The target is the anti-adapter protein IraM from Enterobacteriaceae.

Target sequence: MEWIVIDTVICSSSGITFSTVWNKIKLILWYQSDVFLPPGSTFTPINSGIIMNNKQIPLTIYNVTPFNKRFWYLIKNNKDCPGKSVKTKSICPNNQCMLTICPYGLYK

Starting minibinder sequence: DPFSLFDDWPFGNPREYVRAAREVLRDPSASRRDRREARILLRYKRVRFGGRGPESLEFLQLVAAD

Co-folded model of the target and the binder:
């Protein structure tokens, strides 16, 4: 009934967020959203996005593909958000980030 | 990895995913998990691998209801 988020990666160079999700089949969603989808969260899809924690969250989906381990590895290793590796909370070096709220707590 | 049969990159068009799914169902060595996924892909082949927006959300709704 609900989809489970396995993992989520934000690719700052493309402005695309990727989530591996599972329900009977494992898929990669390519999307934009102002809300980060944490691993382990669950959601219900609707026509305009998803319902998560009883809140409607818009998603702009660019693509849906079957899970591919090689592709997932490339996403994680080549296009990690610079905030993932920042040791202190500071201004984000990526001024092209499309998220309005940083999941790593960096300032714009 | 149980999803390795879909390792083609960059993305194939929907016909390539359908072809790969049919090959899984014809392969006597394919795992039960791979066969289940192939059946789901074939059941919903008209819905939005490579598609966008509402069609992709409809696909997610249909899979969850199945």
């Amino acid at each position: 009934m609900e989809w489970i988020v396995i993992d989520t990666v934000i690719c700052s160079s493309s402005g695309i967020t990727f989530s591996t999700v599972w329900n009977k089949i494992k898929l990669i969603l390519w999307y934009q959203s102002d809300v980060f989808l944490p691993p382990g969260s669950t959601f219900t899809p609707i026509n305009s996005g998803i319902i998560m924690n009883n809140k409607q969250i818009p998603l702009t989906i660019y693509n849906v593909t079957p899970f591919n381990k090689r592709f997932w590895y490339l996403i994680k290793n080549n296009k990690d958000c610079p905030g993932k590796s920042v040791k202190t909370k500071s201004i984000c070096p990526n001024n092209q980030c499309m998220l309005t709220i940083c999941p790593y707590g960096l300032y714009k | 990895d149980p999803f390795s049969l879909f390792d083609d990159w960059p993305f194939g068009n929907p016909r390539e995913y359908v072809r790969a799914a049919r090959e899984v169902l014809r392969d006597p060595s394919a795992s039960r998990r791979d066969r289940r996924e192939a059946r789901i892909l074939l059941r919903y082949k008209r819905v939005r691998f490579g598609g966008r927006g509402p069609e992709s959300l409809e696909f997610l709704q249909l899979v969850a209801a199945d």

All structures and effects on binding described here come from computation rather than experiment.

The first trial swaps F to D at position 3 and A to I at position 64 of the binder. F3 has no steady target contact, while A64, in helix 4, rests against target M1 and makes a backbone hydrogen bond to target K24. Predicted binding is reduced. The variant cannot be placed reliably on the target, so the cause is unclear, and the starting design remains the parent sequence.

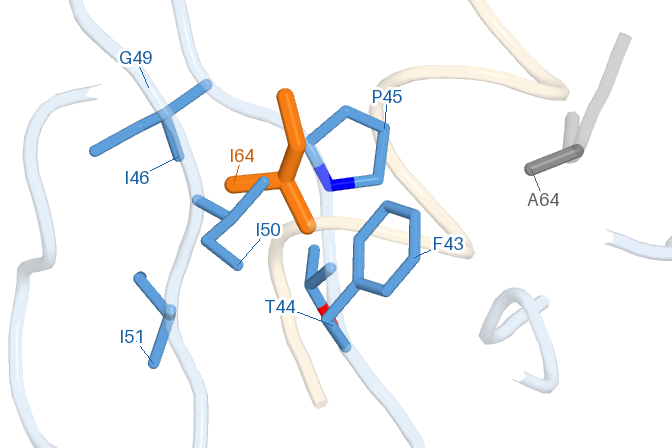
A to I at position 64, overlaid on the earlier pose near target P45, I46 and I50, with the old side chain gray, the new one orange and target residues blue. Only one of the repeated predictions is pictured each time, with dashes for its possible hydrogen bonds; the discussion ignores those that don't recur across predictions.

Next come D to G at position 1 and F to P at position 3, loop residues that make no lasting contact with IraM. Predicted binding is essentially unchanged. The new residues also stay unengaged, which probably explains the indifference, and neither is kept.

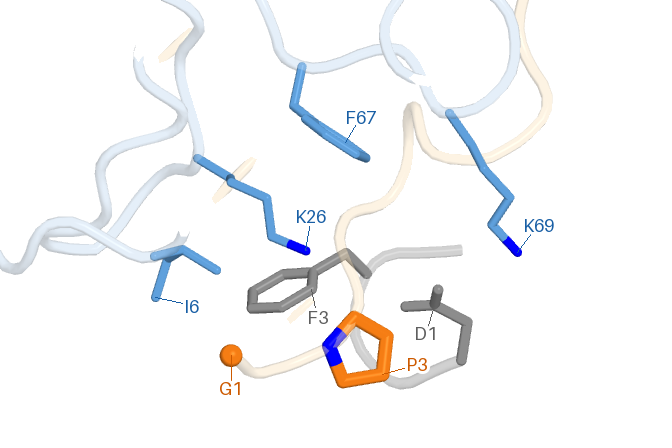
D to G at position 1 and F to P at position 3, with target I6, K26, F67 and K69.

Trial 3 combines G to R at position 53 with L to F at position 60. G53 pairs its backbone with that of target I61. L60, in helix 4, lies against target W3, L29 and P45 and makes a backbone hydrogen bond to W3. The predicted effect is negative, and no dependable pose emerges. Arginine may restrict the loop, or phenylalanine may crowd the hydrophobic site. Both swaps are dropped.

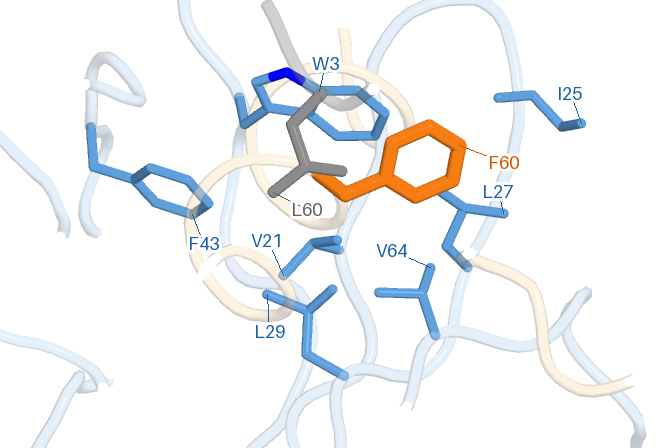
L to F at position 60, overlaid on the earlier pose among target W3, L27, L29 and F43.

D to F at position 7 replaces a loop residue that only grazes target N68, K69 and R70. Predicted binding stays about level. The new ring finds no steady partner, although binder W9 now reaches target L74 and binder L41 reaches target P66. The parent sequence stands.

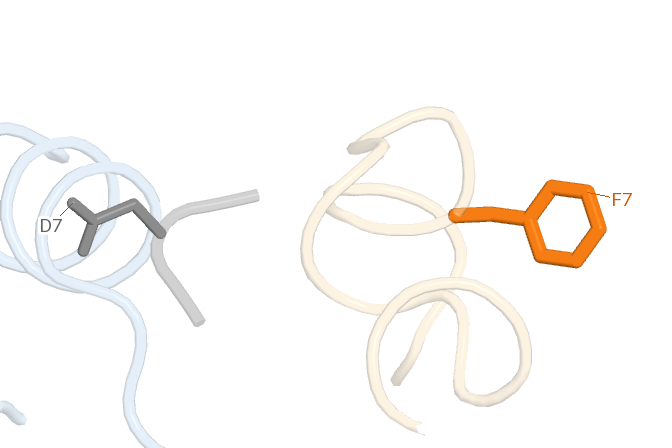
D to F at position 7, with the old binder overlaid on the new pose.

The fifth trial swaps W to L at position 9 and E to R at position 23. W9 leans on target F71 from a loop, and E23, in helix 1, has no steady contact. Predicted binding is improved, and the variant becomes the parent sequence. L9 makes a backbone hydrogen bond to target N68, while R23 stays unengaged. Binder E37 gains a hydrogen bond to the backbone of target K26, though binder R36 nears the like charge of target K24. The smaller leucine may let the loop settle better, but neither swap is tested alone.

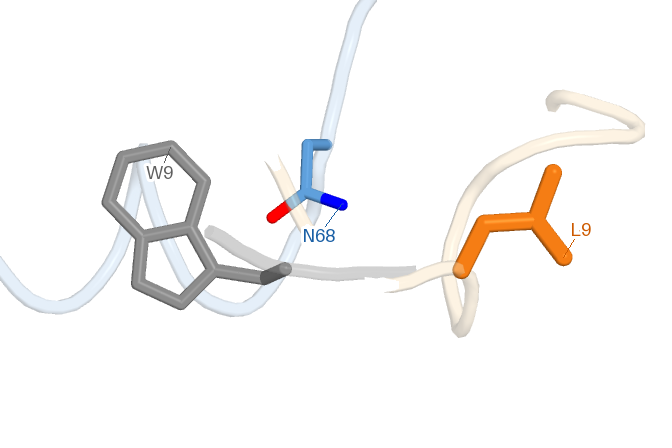
W to L at position 9 beside target N68, with the old binder overlaid on the new pose.

V to I at position 47 is paired with G to V at position 51. V47, in helix 3, makes no lasting contact, and G51, in the following loop, brushes target Y62 and N63. The predicted effect is positive, and both are carried forward. I47 packs against target L27, V64, T65 and P66, and V51 forms a backbone-to-backbone hydrogen bond with target V64. These gains plausibly outweigh the lost contacts of binder F49 with target P66 and binder G50 with target N63.

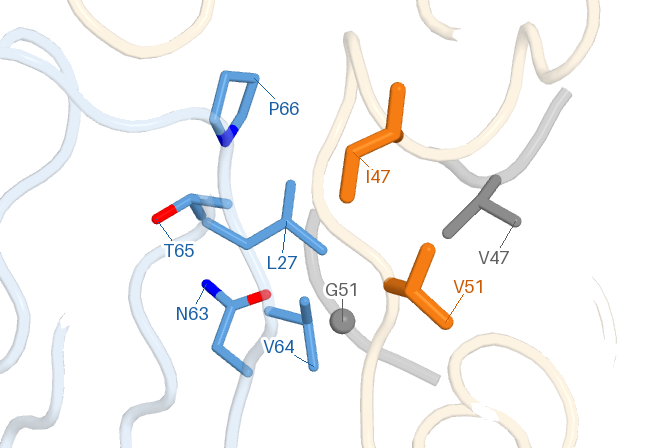
V to I at position 47 and G to V at position 51, with target L27 and N63 to P66 and the old binder overlaid on the new pose.

Trial 7 swaps R to L at position 48, a helix 3 residue with no steady target partner. Predicted binding is improved, giving a new parent sequence. L48 only skims target P66, but binder D1 and P2 now meet target I6, and P2 makes a backbone hydrogen bond to target K26. The benefit may be indirect, through a better seating of the whole binder.

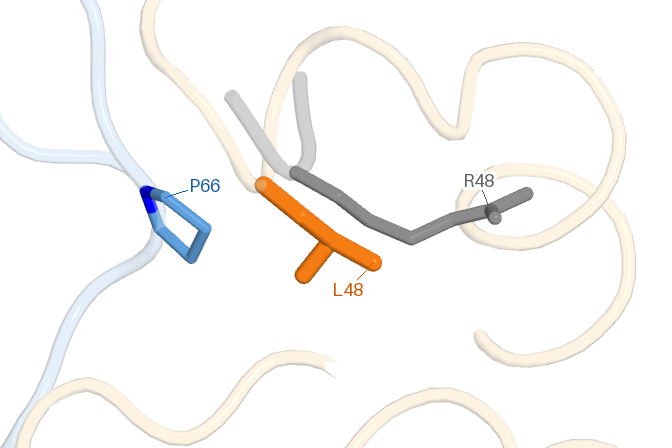
R to L at position 48, beside target P66.

F to I at position 6 comes with L to I at position 41. F6 lightly touches target F67, and L41, in helix 2, sits against target I25. Predicted binding is reduced, so both are set aside. I6 still grazes target F67, I41 barely reaches target I25, and binder D1, E37 and D66 each lose a contact. The interface may be looser overall, though the two swaps cannot be separated.

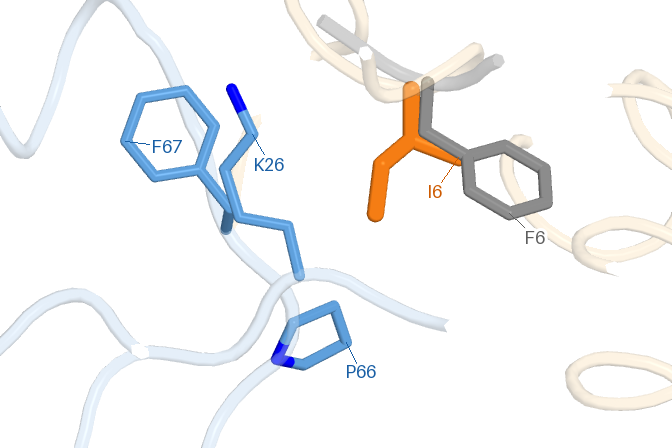
F to I at position 6, near target K26, P66 and F67.

The ninth trial swaps F to W at position 11 and L to V at position 41. F11 nestles against target N68, F71 and L99, and L41 against target I25. The predicted effect is negative. W11 keeps target N68 and reaches M98 but leaves F71 and L99, while the shorter V41 hardly touches target I25. Poorer hydrophobic fit at either site could be responsible, and neither swap is retained.

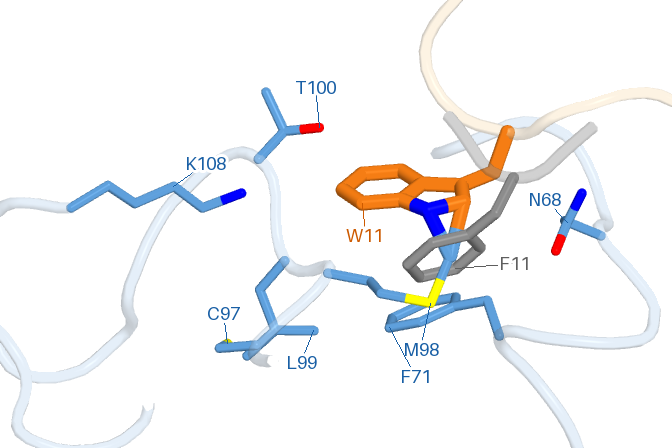
F to W at position 11, near target N68, F71, M98 and L99.

Two helix 2 swaps follow, R to P at position 33 and E to L at position 37. Both old residues lie against target W22, and E37 also meets target I25. Predicted binding is sharply reduced, and the variant is discarded. P33 has no steady contact, L37 keeps only target I25, and binder D1 and P2 come away from target I6. Proline may disturb the helix, and leucine lacks a carboxylate to suit the nearby target K24 and K26.

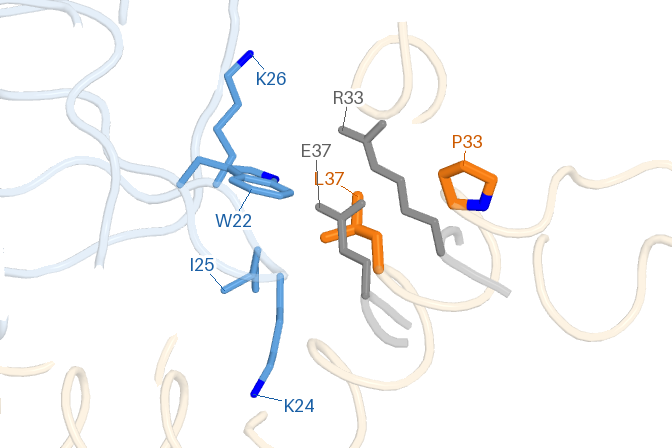
R to P at position 33 and E to L at position 37, with target W22, K24, I25 and K26.

Trial 11 swaps I to T at position 40 and L to F at position 48. I40 packs against target I25 from helix 2, and L48 skims target P66. Predicted binding is reduced, leaving the parent sequence in place. T40 touches target K24 and I25, and F48 sits more fully on target P66, but binder Y17 loses that proline and binder F11 loses target L99. The new ring may displace Y17, or threonine may be too polar for its hydrophobic neighbor.

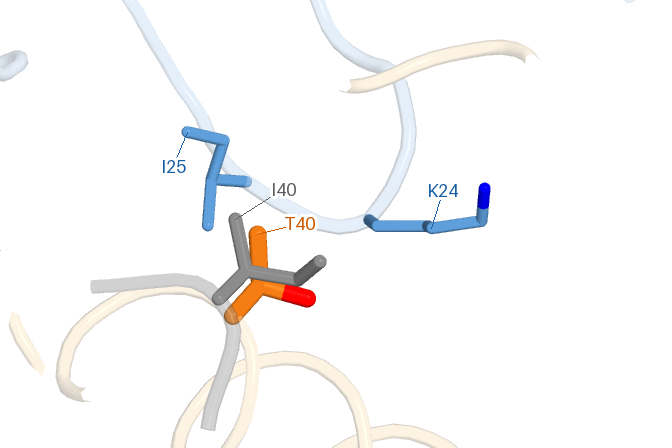
I to T at position 40, beside target K24 and I25.

S to Y at position 4 is tried with R to S at position 33. S4 rests on target K26, and R33 on target W22. The predicted effect is negative, and neither is kept. Y4 adds target F67, but S33 scarcely reaches target W22, and the packing of binder D1 and P2 is lost. Serine may be too short to cover the tryptophan, or tyrosine may push the N-terminus aside.

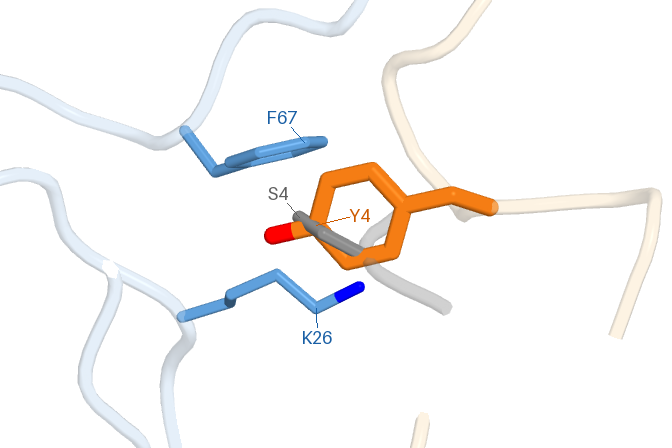
S to Y at position 4, near target K26 and F67, with the old binder overlaid on the new pose.

D to N at position 66 alters the binder's C-terminal residue, whose backbone hydrogen-bonds to target K24. Predicted binding is greatly reduced, and the aspartate stays. N66 preserves that bond, but binder Y17 loses its hydrogen bond to the backbone of target F67, and binder L41 leaves target I25. Because the side chains are similar in size, losing negative charge near the target lysine is a plausible cause.

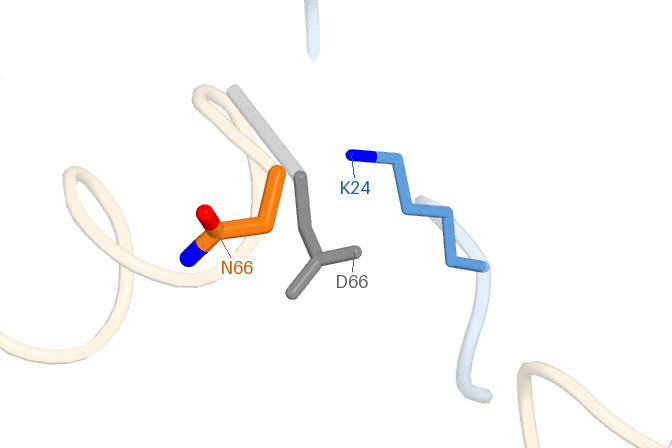
D to N at position 66, beside target K24.

Trial 14 swaps L to I at position 41 and S to A at position 56. L41 contacts target I25, and S56, in helix 4, contacts target I61. Predicted binding is about the same, so the parent sequence is retained. A56 maintains the contact, suggesting that the hydroxyl is dispensable. I41 again barely reaches target I25, but binder L48 now packs there and may compensate.

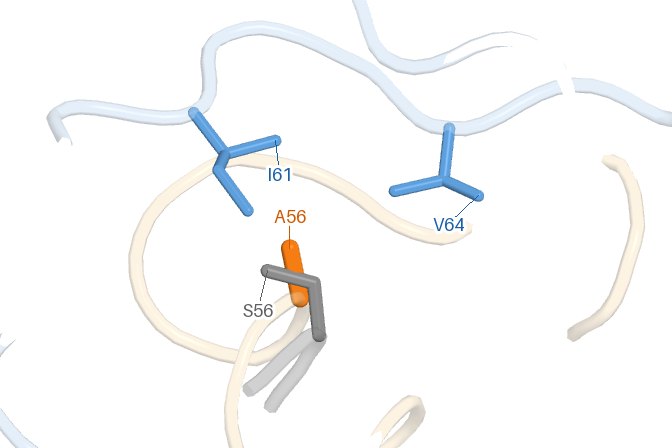
S to A at position 56, near target I61 and V64.

I to R at position 47 replaces the side chain lying across target L27, V64, T65 and P66. The predicted effect is negative, and isoleucine is kept. R47 holds none of those contacts, and the salt bridge from binder D7 to target K26 disappears. A long, charged side chain seems ill suited to this largely nonpolar patch.

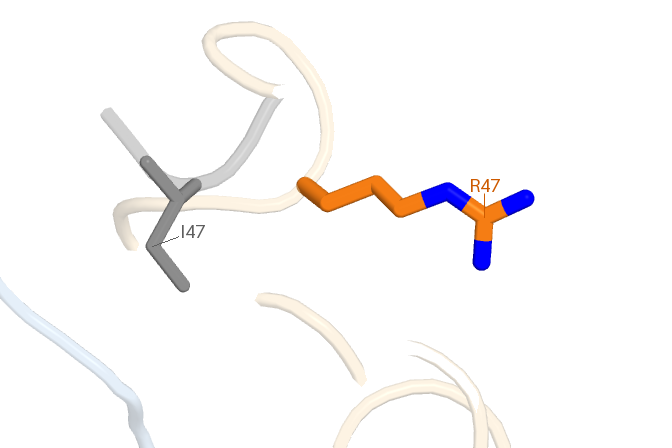
I to R at position 47, with the old binder overlaid on the new pose.

The next trial swaps D to E at position 8 and Q to S at position 61. D8 forms a salt bridge with target K69, while Q61, in helix 4, lies against target P45 and I46 and hydrogen-bonds to N47. Predicted binding is effectively unchanged, and neither is adopted. E8 preserves the salt bridge. S61 only brushes target P45, so the glutamine's contacts may contribute little.

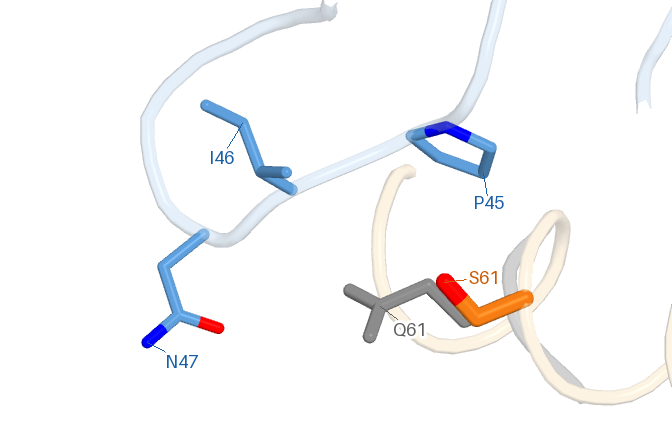
Q to S at position 61, near target P45, I46 and N47.

E to R at position 37 is combined with I to Y at position 47. E37 meets target W22 and I25, and I47 covers target L27 and V64 to P66. Predicted binding is reduced by a wide margin, and both are dropped. R37 keeps only target I25, and Y47 just grazes target V64. Positive charge near the target lysines and an oversized ring could each contribute.

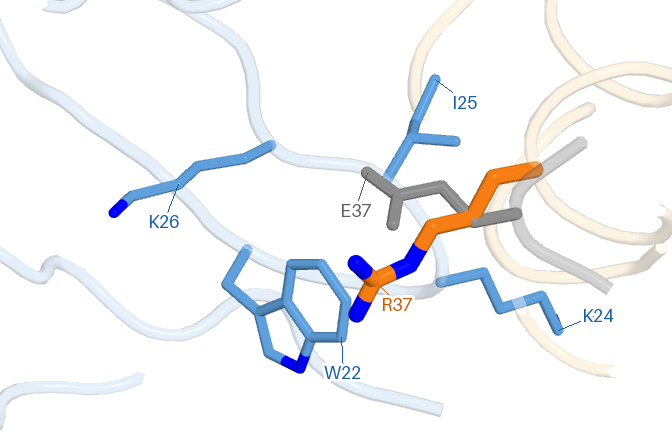
E to R at position 37, with target W22, K24, I25 and K26.

Trial 18 swaps E to D at position 37, shortening the side chain that lies against target W22 and I25. The predicted effect is strongly negative, so glutamate remains. D37 has no steady contact, and binder D1 and P2 lose their hold on target I6. Since the charge is the same, reach appears to matter here.

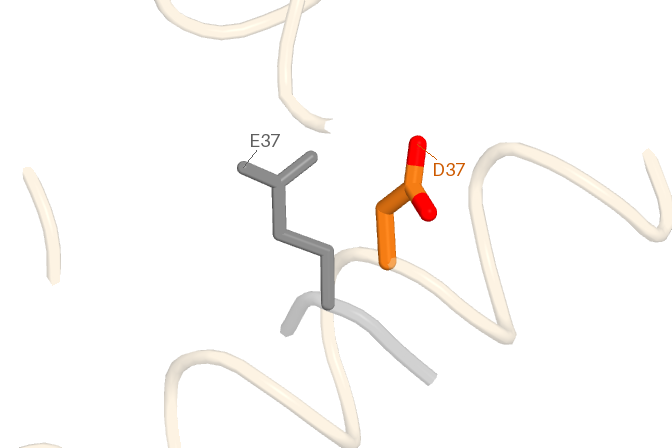
E to D at position 37, with the old binder overlaid on the new pose.

D to G at position 1 and F to P at position 3 are then revisited. In the current parent sequence, D1 contacts target I6 and forms a salt bridge with target K26, while F3 brushes target W22. Predicted binding is improved, and both are kept. G1 only grazes target I6 and P3 only grazes target K26, so the contacts do not explain the gain. The pair was neutral when this end of the binder was unengaged, suggesting that its value depends on the intervening swaps.

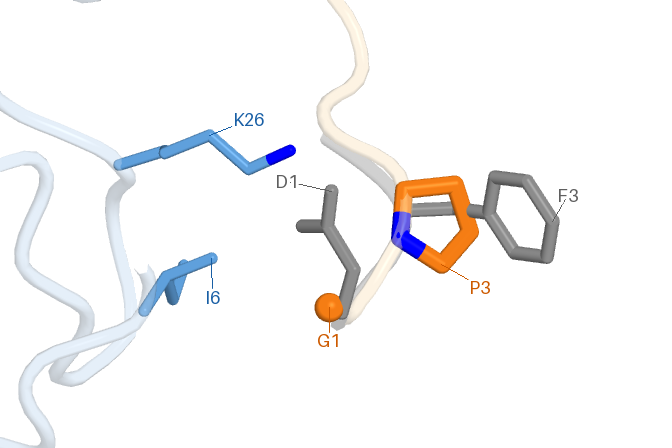
D to G at position 1 and F to P at position 3, near target I6 and K26.

This variant is the best overall, with a confidently modelled interface and predicted binding much improved over the start.

Final sequence: GPPSLFDDLPFGNPREYVRAARRVLRDPSASRRDRREARILLRYKRILFGVRGPESLEFLQLVAAD

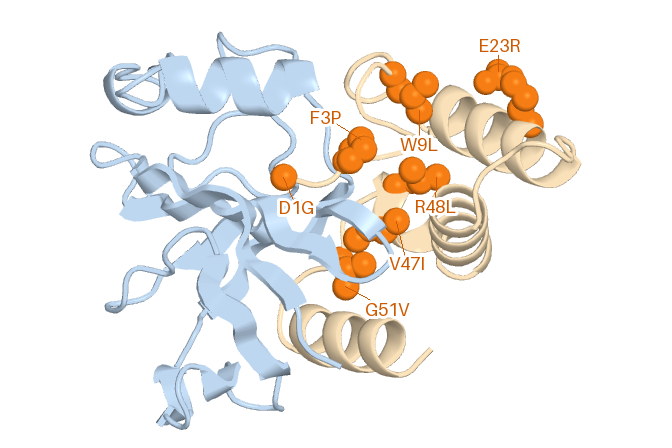
The whole final complex, with the target pale blue, the binder pale orange and side chains that differ from the start as orange spheres.

Against IraM, the predictions favor hydrophobic packing combined with well-placed acids. Binder position 47 suits isoleucine across target L27 and V64 to P66. Position 37 suits a full-length glutamate beside target K24 to K26, and position 66 suits aspartate near target K24. Leucine at 48 is preferred over arginine. Leucine at 9 and valine at 51 supply backbone hydrogen bonds to the target, although each arrived with another swap, as did glycine at 1 and proline at 3.

The modelled interface also rests on binder F11 against target F71, binder Y17 against target P66, binder I40 and L41 against target I25, and binder L57 and L60 against target I61 and W3, respectively. Binder D7 and D8 form salt bridges with target K26 and K69, respectively. Positions 8, 56 and 61 appear tolerant of the swaps tried. The predictions most clearly disfavor shortening binder E37, neutralizing D66 or putting arginine at 47. On the weaker evidence of paired swaps, they also argue against leucine or arginine at 37, proline or serine at 33, and larger side chains at 11, 47, 60 and 64.